# Minibinder mutations against an HTH marR-type domain-containing protein

The target is an HTH marR-type domain-containing protein.

Target sequence: MEADEAVETIQREMTAFARRARASAGRMHPELSLVSYTLLGHLEESGGCRATDLAAHYALDKSTVSRQVAALERARLIERRVDPDDHRVQVLHLTAAGRRILAQVTESRRTAFRERLAGWPREDLERFAAYLVRYNAWSPESAGDEAEGR

Starting binder sequence: SKFMKEFLFMEFVQDIKEAFDEYKSGRISEEEFIDESRGTFISFVQEYELRFGFDDDDDDDDDDESASAEFDGDDARLTFSFGNYFHIIINLN

The two are predicted to dock like this:
């Protein structure tokens, strides 16, 4: 297979992967959008986050983040707490219900991946994982550095 | 923005077309195509609401989505509905 053909195949398969991920999210966890799932995951990892910092973190406009935060609050999955050091600052935290739905969705997604990859030899899984790590580590800075280093 | 709404809609339509191509090629069944199309529509509705909201402030989360398909030989007509916000017909051939 020519290198250009391999690159074209990778491009098509990555596009199909994104499409199927969107379809799968709508089927698998309709109660929690992919953006909301990602937001809850961030709150768990950070232990709390200001709403203003979320917009910057996700490269989403502020009205989109504000709407999603309000929806999550109405669903009692997150709560606001006033920063004790600055009463103008509100910090978002997961509730117990938010932690439960995050865990449930995470396990559902993990199970779906295990099913999709069932039957793969262990060495193929390891190689695929390594290729994805390498692919995702690329950035415009590293590409520019490589071009200059040649 | 109007450009972002059009982009999201075009992405939805393209996802449906690509799933239909898989159905026509025999890679997925009719049932699998309908299920995937429903999931794609649900994700589109969620993303649309996230980015733009809905004008009618009826916060009844019971708004139901529906997706149905009519097949005529190699052609299909998909109808998607969600509350009063969407009624979308896609003709596929």
């Amino acid at each position: 297979m020519e290198a250009d053909e391999a690159v074209e195949t990778i491009q098509r398969e990555m596009t199909a992967f994104a499409r199927r991920a969107r379809a799968s999210a709508g089927r698998m966890h309709p109660e929690l959008s992919l953006v909301s799932y990602t937001l809850l995951g961030h709150l768990e990892e950070s232990g709390g986050c200001r709403a203003t910092d979320l917009a910057a973190h996700y490269a989403l406009d502020k009205s989109t983040v504000s709407r999603q935060v309000a929806a999550l609050e109405r669903a009692r999955l997150i709560e606001r707490r006033v920063d004790p050091d600055d009463h103008r600052v509100q910090v978002l935290h997961l509730t117990a219900a938010g932690r439960r739905i995050l865990a449930q969705v995470t396990e559902s997604r993990r199970t779906a991946f295990r099913e999709r990859l069932a039957g793969w030899p262990r060495e193929d899984l390891e190689r695929f994982a390594a290729y994805l790590v390498r692919y995702n580590a690329w950035s415009p800075e590293s590409a520019g550095d490589e071009a200059e280093g040649r | 923005s109007k450009f972002m709404k059009e982009f999201l809609f075009m992405e939805f339509v393209q996802d449906i077309k690509e799933a239909f191509d898989e159905y026509k090629s025999g890679r997925i069944s009719e049932e699998e195509f309908i299920d995937e199309s429903r999931g794609t529509f649900i994700s589109f509705v969620q993303e649309y609401e996230l980015r733009f909201g809905f004008d009618d402030d009826d916060d009844d989360d019971d708004d139901d989505e529906s997706a149905s398909a009519e097949f005529d030989g190699d052609d299909a007509r998909l109808t998607f509905s969600f509350g009063n916000y969407f009624h979308i017909i896609i003709n596929l051939n």

All structures and binding outcomes here are computational predictions, and none comes from an experiment.

## Mutant 1: Gly39 to Ser and Phe52 to Gln

Binder Gly39 grazes target Arg22, Ala23, Gly26 and Arg27, while binder Phe52 brushes target Arg67. Per the model, the pair probably impairs recognition of the target, so the starting design remains the current lead. The mutant cannot be placed reliably, which leaves the cause open.

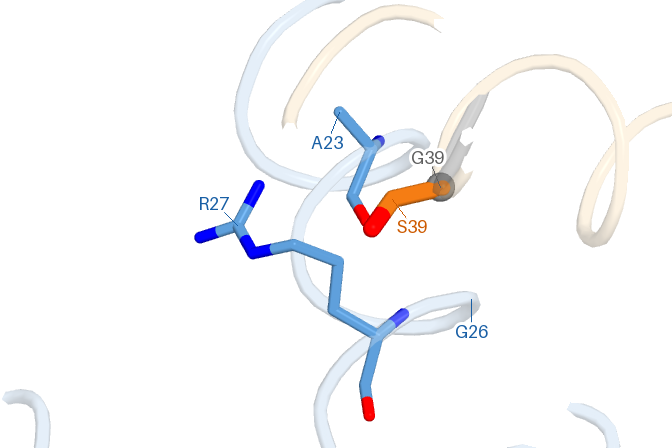
Gly39 to Ser, overlaid on the earlier pose near target Ala23, Gly26 and Arg27, with the old side chain gray, the new one orange and target residues blue. In every panel, a dashed line is a polar contact in that particular model; the discussion ignores those that don't recur across predictions.

## Mutant 2: Asp15 to Trp and Glu22 to Arg

Binder Asp15 rests against target Arg19 and pairs with target Arg22; binder Glu22 forms salt bridges with target Arg19 and Arg20. The change is predicted to hurt binding badly. No reliable pose emerges, but removing two acids and adding a positive charge plausibly clashes with this arginine-rich surface.

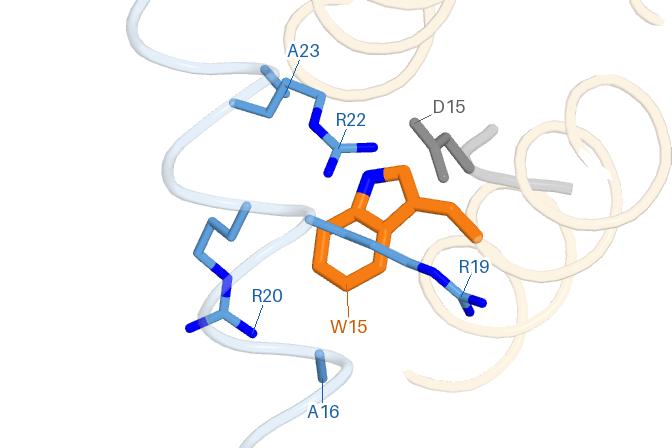
Asp15 to Trp, with target Arg19, Arg20 and Arg22.

## Mutant 3: Thr40 to Leu and Ser43 to Phe

On the binder's second helix, Thr40 only skims target Ala23, and Ser43 hydrogen-bonds to the target backbone at Arg22 and Gly26. Predicted binding far surpasses that of the current lead, and both mutations are kept.

Leu40 packs against target Arg19 and Ala23, and Phe43 against target Arg22 and Leu34. Arginine has a hydrocarbon stem beneath its charged tip, so the pair likely helps by burying nonpolar surface.

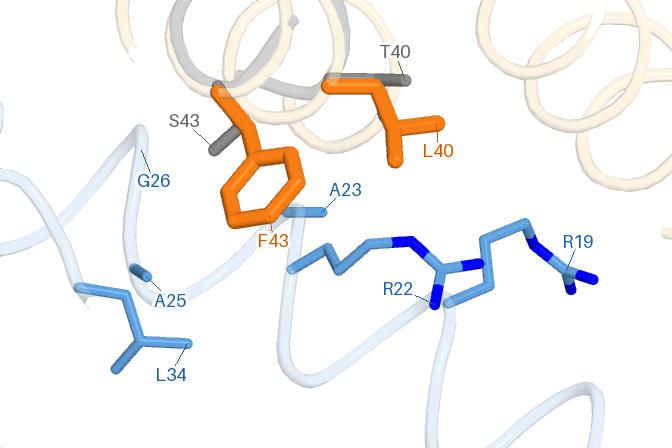
Thr40 to Leu and Ser43 to Phe, with target Arg19, Arg22, Ala23 and Leu34.

## Mutant 4: Leu50 to Ala

Binder Leu50 lies against target Val35, Thr64 and Gln68, and its backbone hydrogen-bonds to target Arg67. Modelled in complex, the mutant is seemingly a stronger binder, and it becomes the current lead.

Ala50 makes a backbone-to-backbone hydrogen bond with target Asp61. Binder Leu40, Phe43 and Glu49 gain contacts with target Arg22, Ala25 and Thr64, respectively, while contacts with target Pro30 and Ser33 disappear. The smaller side chain may let the helix settle differently.

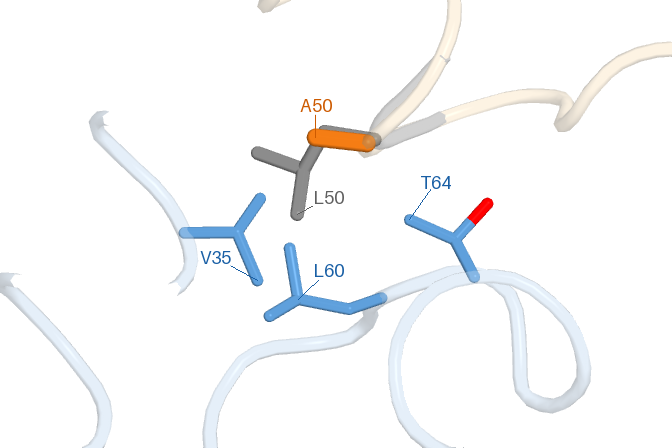
Leu50 to Ala, with the old binder overlaid on the new pose near target Val35, Leu60 and Thr64.

## Mutant 5: Asp15 to Thr and Arg27 to Ile

Binder Asp15 contacts target Arg19 and Arg22. The binder's loop residue Arg27 pairs with target Glu13 but sits near the like-charged target Arg20. Relative to the current lead, predicted binding deteriorates.

Thr15 still touches target Arg19, and Ile27 hardly reaches target Arg20. Losing the salt bridges at both positions probably outweighs any relief from repulsion.

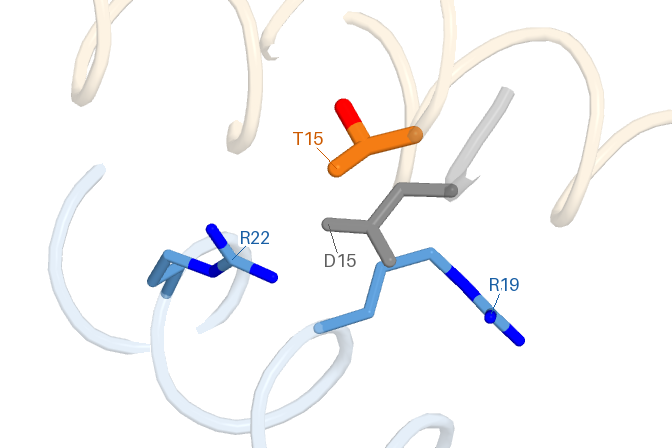
Asp15 to Thr, with target Arg19 and Arg22.

## Mutant 6: Phe43 to Ser and Ala50 to Leu

Binder Phe43 covers target Arg22, Ala25 and Leu34, while binder Ala50 bonds to the backbone of target Asp61. In this mutant, the modelled hold on the target is much weaker.

Ser43 returns to its bonds with the target backbone, Leu50 meets target Arg67 and Gln68, and binder Glu49 loses target Thr64 and Arg67. Lost aromatic packing and a shifted helix may both contribute.

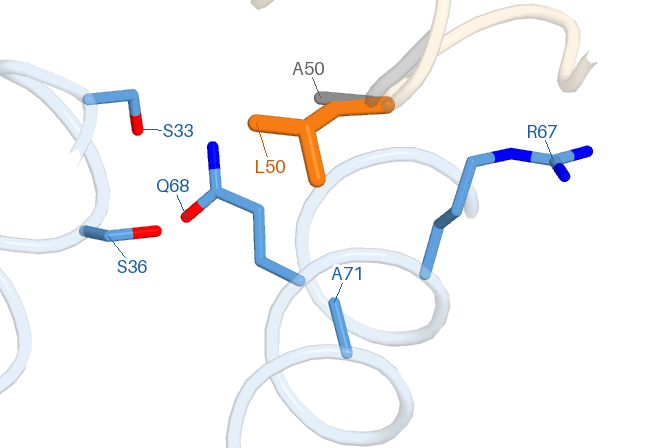
Ala50 to Leu, with the old binder overlaid on the new pose near target Ser33, Arg67 and Gln68.

## Mutant 7: Leu40 to Asn and Gly53 to Ser

Binder Leu40 spans target Arg19, Arg22 and Ala23; Gly53, in a binder loop, grazes target Asp61 and Thr64. Per the model, these mutations probably impair recognition.

Asn40 keeps only target Ala23, adding a hydrogen bond to its backbone. Ser53 touches target Arg67, whose salt bridge with binder Glu49 is lost. The new contacts apparently fail to repay those losses.

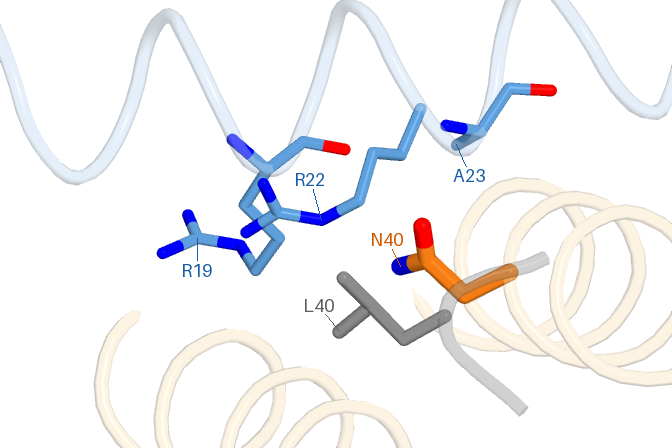
Leu40 to Asn, with target Arg19, Arg22 and Ala23.

## Mutant 8: Glu22 to Leu and Gly53 to Ile

Binder Glu22 bridges target Arg19 and Arg20, while binder Gly53 lies at the edge of target Asp61 and Thr64. The change is expected to hurt binding severely.

Leu22 and Ile53 merely brush target Arg19 and Arg67, respectively. The missing salt bridges are a likely cause, though replacing a flexible glycine could also strain the loop.

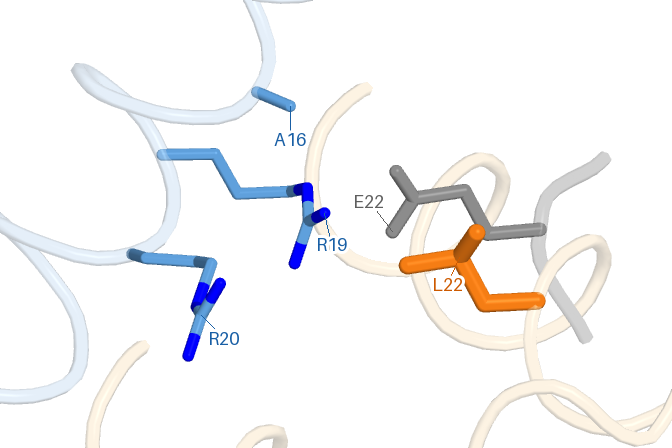
Glu22 to Leu, with target Ala16, Arg19 and Arg20.

## Mutant 9: Leu40 to Arg

Binder Leu40 sits on target Arg19, Arg22 and Ala23. Computed binding by this mutant trails that of the current lead.

Arg40 still packs against target Arg22 and Ala23, but loses target Arg19 and brings positive charge close to target Arg22. This single mutation suggests that the site prefers a nonpolar side chain to a positive one.

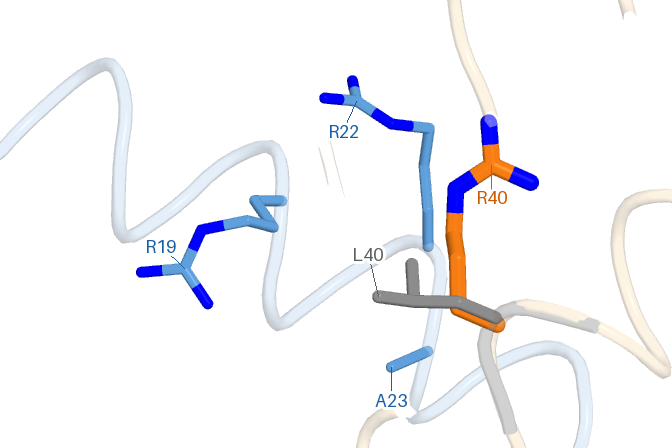
Leu40 to Arg, with target Arg19, Arg22 and Ala23.

## Mutant 10: Glu22 to Asp and Glu49 to Asp

Binder Glu22 pairs with target Arg19 and Arg20; binder Glu49 contacts target Thr64 and pairs with target Arg67. Modelled with the target, the mutant appears to be a weaker binder.

Asp22 keeps its salt bridges, but Asp49 only skims target Arg67 and Gln68, and binder Ala50 loses its bond to target Asp61. Charge is conserved, so shorter reach at either position may be responsible.

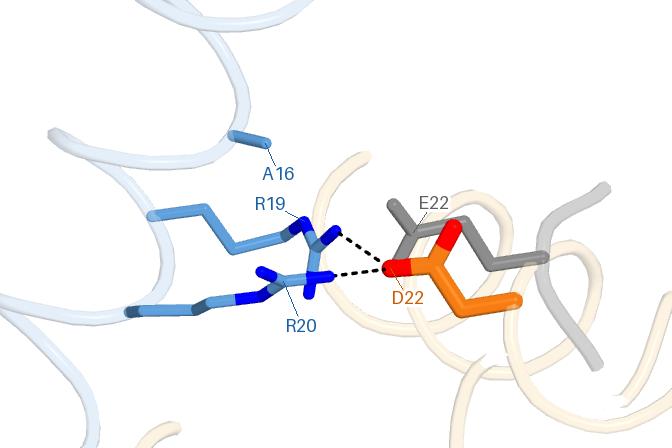
Glu22 to Asp, with target Ala16, Arg19 and Arg20.

## Mutant 11: Ile42 to Leu and Phe43 to Trp

Binder Ile42 rests on target Gly26, and binder Phe43 on target Arg22, Ala25 and Leu34. Against the current lead, predicted binding declines.

Leu42 keeps its contact, but Trp43 retains only target Arg22, and binder Glu49 loses target Thr64 and Arg67. The larger ring may fit poorly, although its effect is not isolated.

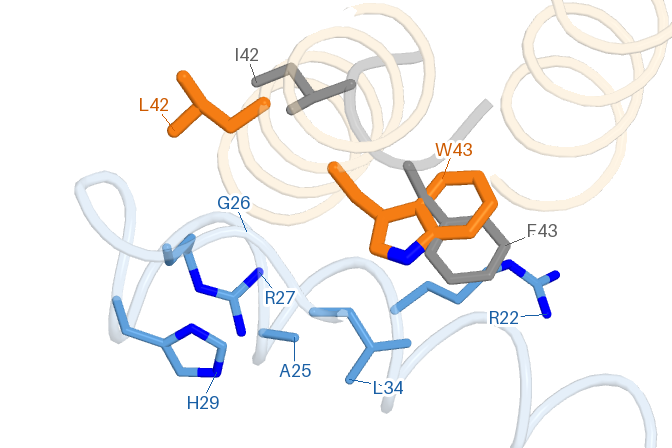
Ile42 to Leu and Phe43 to Trp, with target Arg22, Ala25, Gly26 and Leu34.

## Mutant 12: Phe3 to Glu and Ala50 to Leu

Binder Phe3 has no lasting target contact, while binder Ala50 bonds to target Asp61. The mutant's predicted hold on the target is weaker.

Glu3 also stays out of contact. Leu50 regains target Val35, Thr64, Arg67 and Gln68, but binder Leu40 loses target Arg22 and binder Phe43 loses target Ala25. As mutant 4 suggests, bulk here seems to cost packing elsewhere.

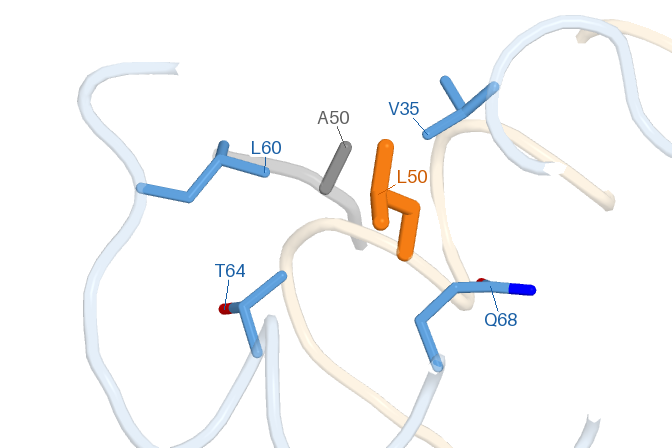
Ala50 to Leu, with target Val35, Thr64 and Gln68.

## Mutant 13: Ala19 to Gln

Ala19, on the binder's first helix, lightly touches target Arg19. Per the model, the mutation probably impairs recognition.

Gln19 hydrogen-bonds to that arginine, but binder Glu36 switches from it to target Arg20, which binder Glu22 loses. The added bond may disturb a better arrangement of salt bridges.

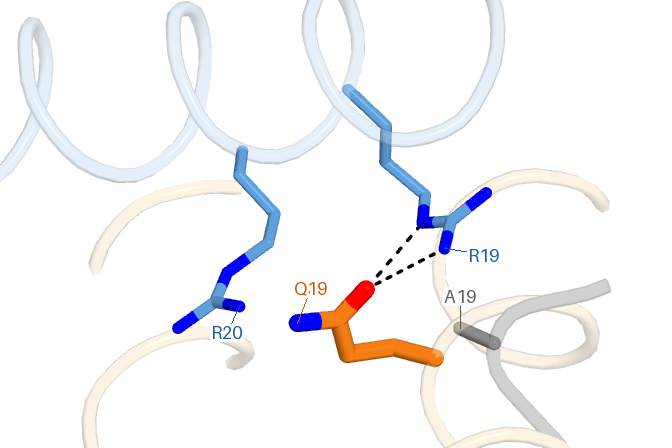
Ala19 to Gln, with target Arg19 and Arg20.

## Mutant 14: Ile42 to Thr

Binder Ile42 lies against target Gly26. The change is predicted to be roughly neutral for binding, and is not kept. Thr42 makes the same contact, suggesting that a smaller branched side chain suffices.

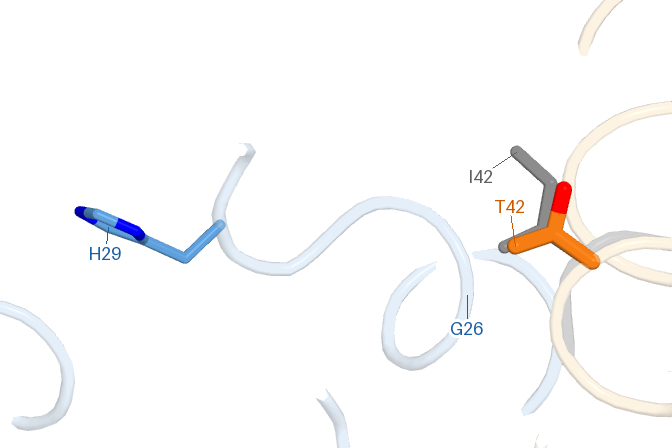
Ile42 to Thr, with target Gly26 and His29.

## Mutant 15: Glu11 to Gln and Gln46 to Glu

In the current lead, binder Glu11 has no persistent contact, while binder Gln46 touches target Leu34 and hydrogen-bonds to its backbone. Predicted binding surpasses that of the current lead, and both mutations are carried forward.

Gln11 packs against target Arg22. Glu46 keeps the contacts with target Leu34 and adds target Ser33, and binder Glu65 gains a hydrogen bond to target His29. The broader contact may explain the gain, but neither mutation can be credited alone.

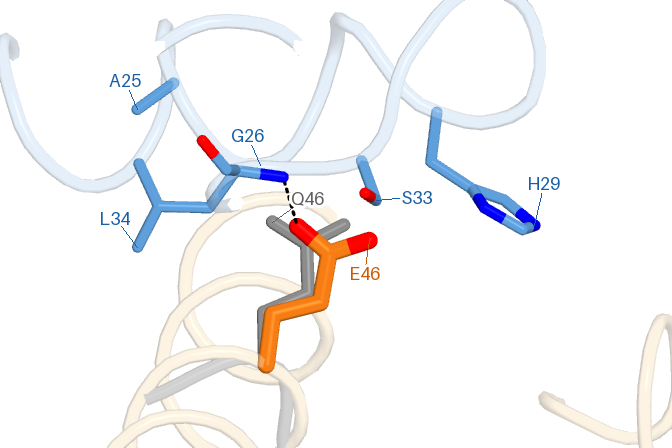
Gln46 to Glu, with target His29, Ser33 and Leu34.

## Mutant 16: Glu18 to Ser and Glu49 to Asp

Binder Glu18 pairs with target Arg19, and binder Glu49 engages target Thr64 and Arg67. Modelled in complex, the mutant seems about equal as a binder, so the current lead stays.

Ser18 hydrogen-bonds to target Arg19, against which binder Ala19 now packs. Unlike in mutant 10, Asp49 holds both target Thr64 and Arg67, so its fit appears to depend on the surrounding sequence.

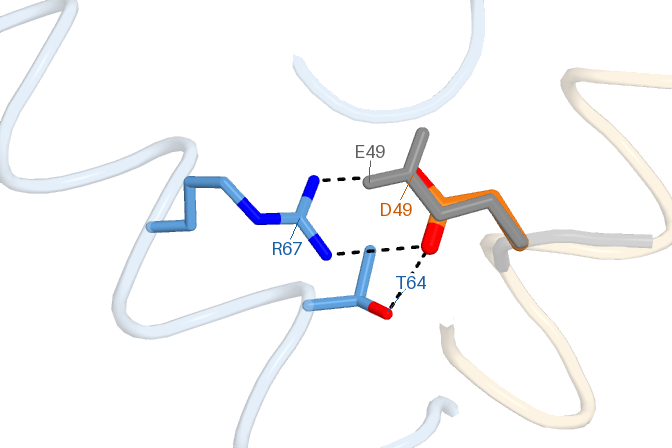
Glu49 to Asp, with target Thr64 and Arg67.

## Mutant 17: Leu40 to Thr and Phe43 to Ser

Together, binder Leu40 and Phe43 cover target Arg19, Arg22, Ala23, Ala25 and Leu34. Relative to the current lead, computed binding deteriorates sharply.

Thr40 scarcely reaches target Ala23, Ser43 bonds to the target backbone, and binder Glu46 loses target Ser33 and its bond to target Leu34. This reversal of mutant 3 supports the importance of nonpolar packing here.

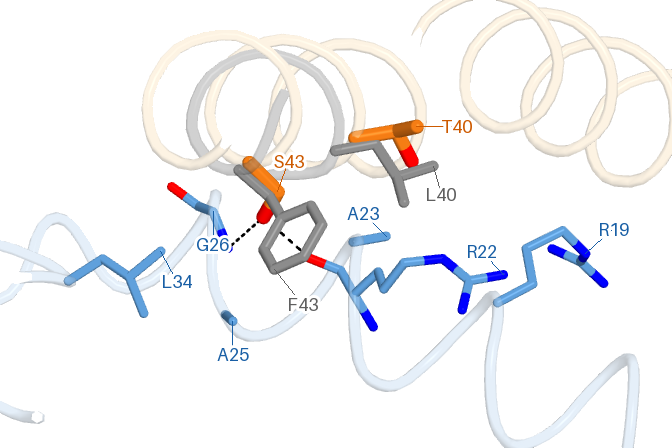
Leu40 to Thr and Phe43 to Ser, with target Arg19, Arg22, Ala23 and Leu34.

## What the predictions favor

The best design is mutant 15, predicted to bind far better than the start. It carries Glu11 to Gln, Thr40 to Leu, Ser43 to Phe, Gln46 to Glu and Leu50 to Ala.

Final binder sequence: SKFMKEFLFMQFVQDIKEAFDEYKSGRISEEEFIDESRGLFIFFVEEYEARFGFDDDDDDDDDDESASAEFDGDDARLTFSFGNYFHIIINLN

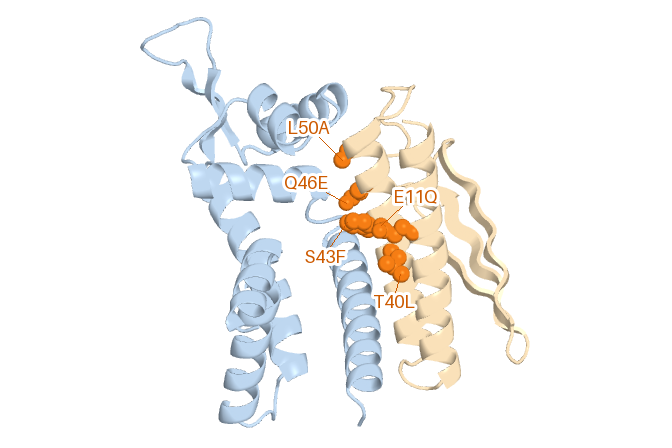
The final complex, with the target pale blue, the binder pale orange and side chains that differ from the start as orange spheres.

The predictions favor a nonpolar center flanked by acids. Binder Leu40 and Phe43 form that center, covering the target's Arg19 to Ala25 stretch and Leu34. Binder Asp15, Glu22 and Glu36 supply negative charge for target Arg19, Arg20 and Arg22. Farther along the second helix, a small Ala50 is preferred, beside an acid at binder position 49 that can reach target Arg67. Binder Gln11 and Glu46 are favored as a pair, while Thr42, or Ser18 together with Asp49, is tolerated.

The models argue against polar or positive replacements in the nonpolar center and against removing the acids at binder positions 15 and 22. They also disfavor extra bulk, as in binder Gln19, Leu50 and possibly Trp43, which appears to cost useful contacts elsewhere.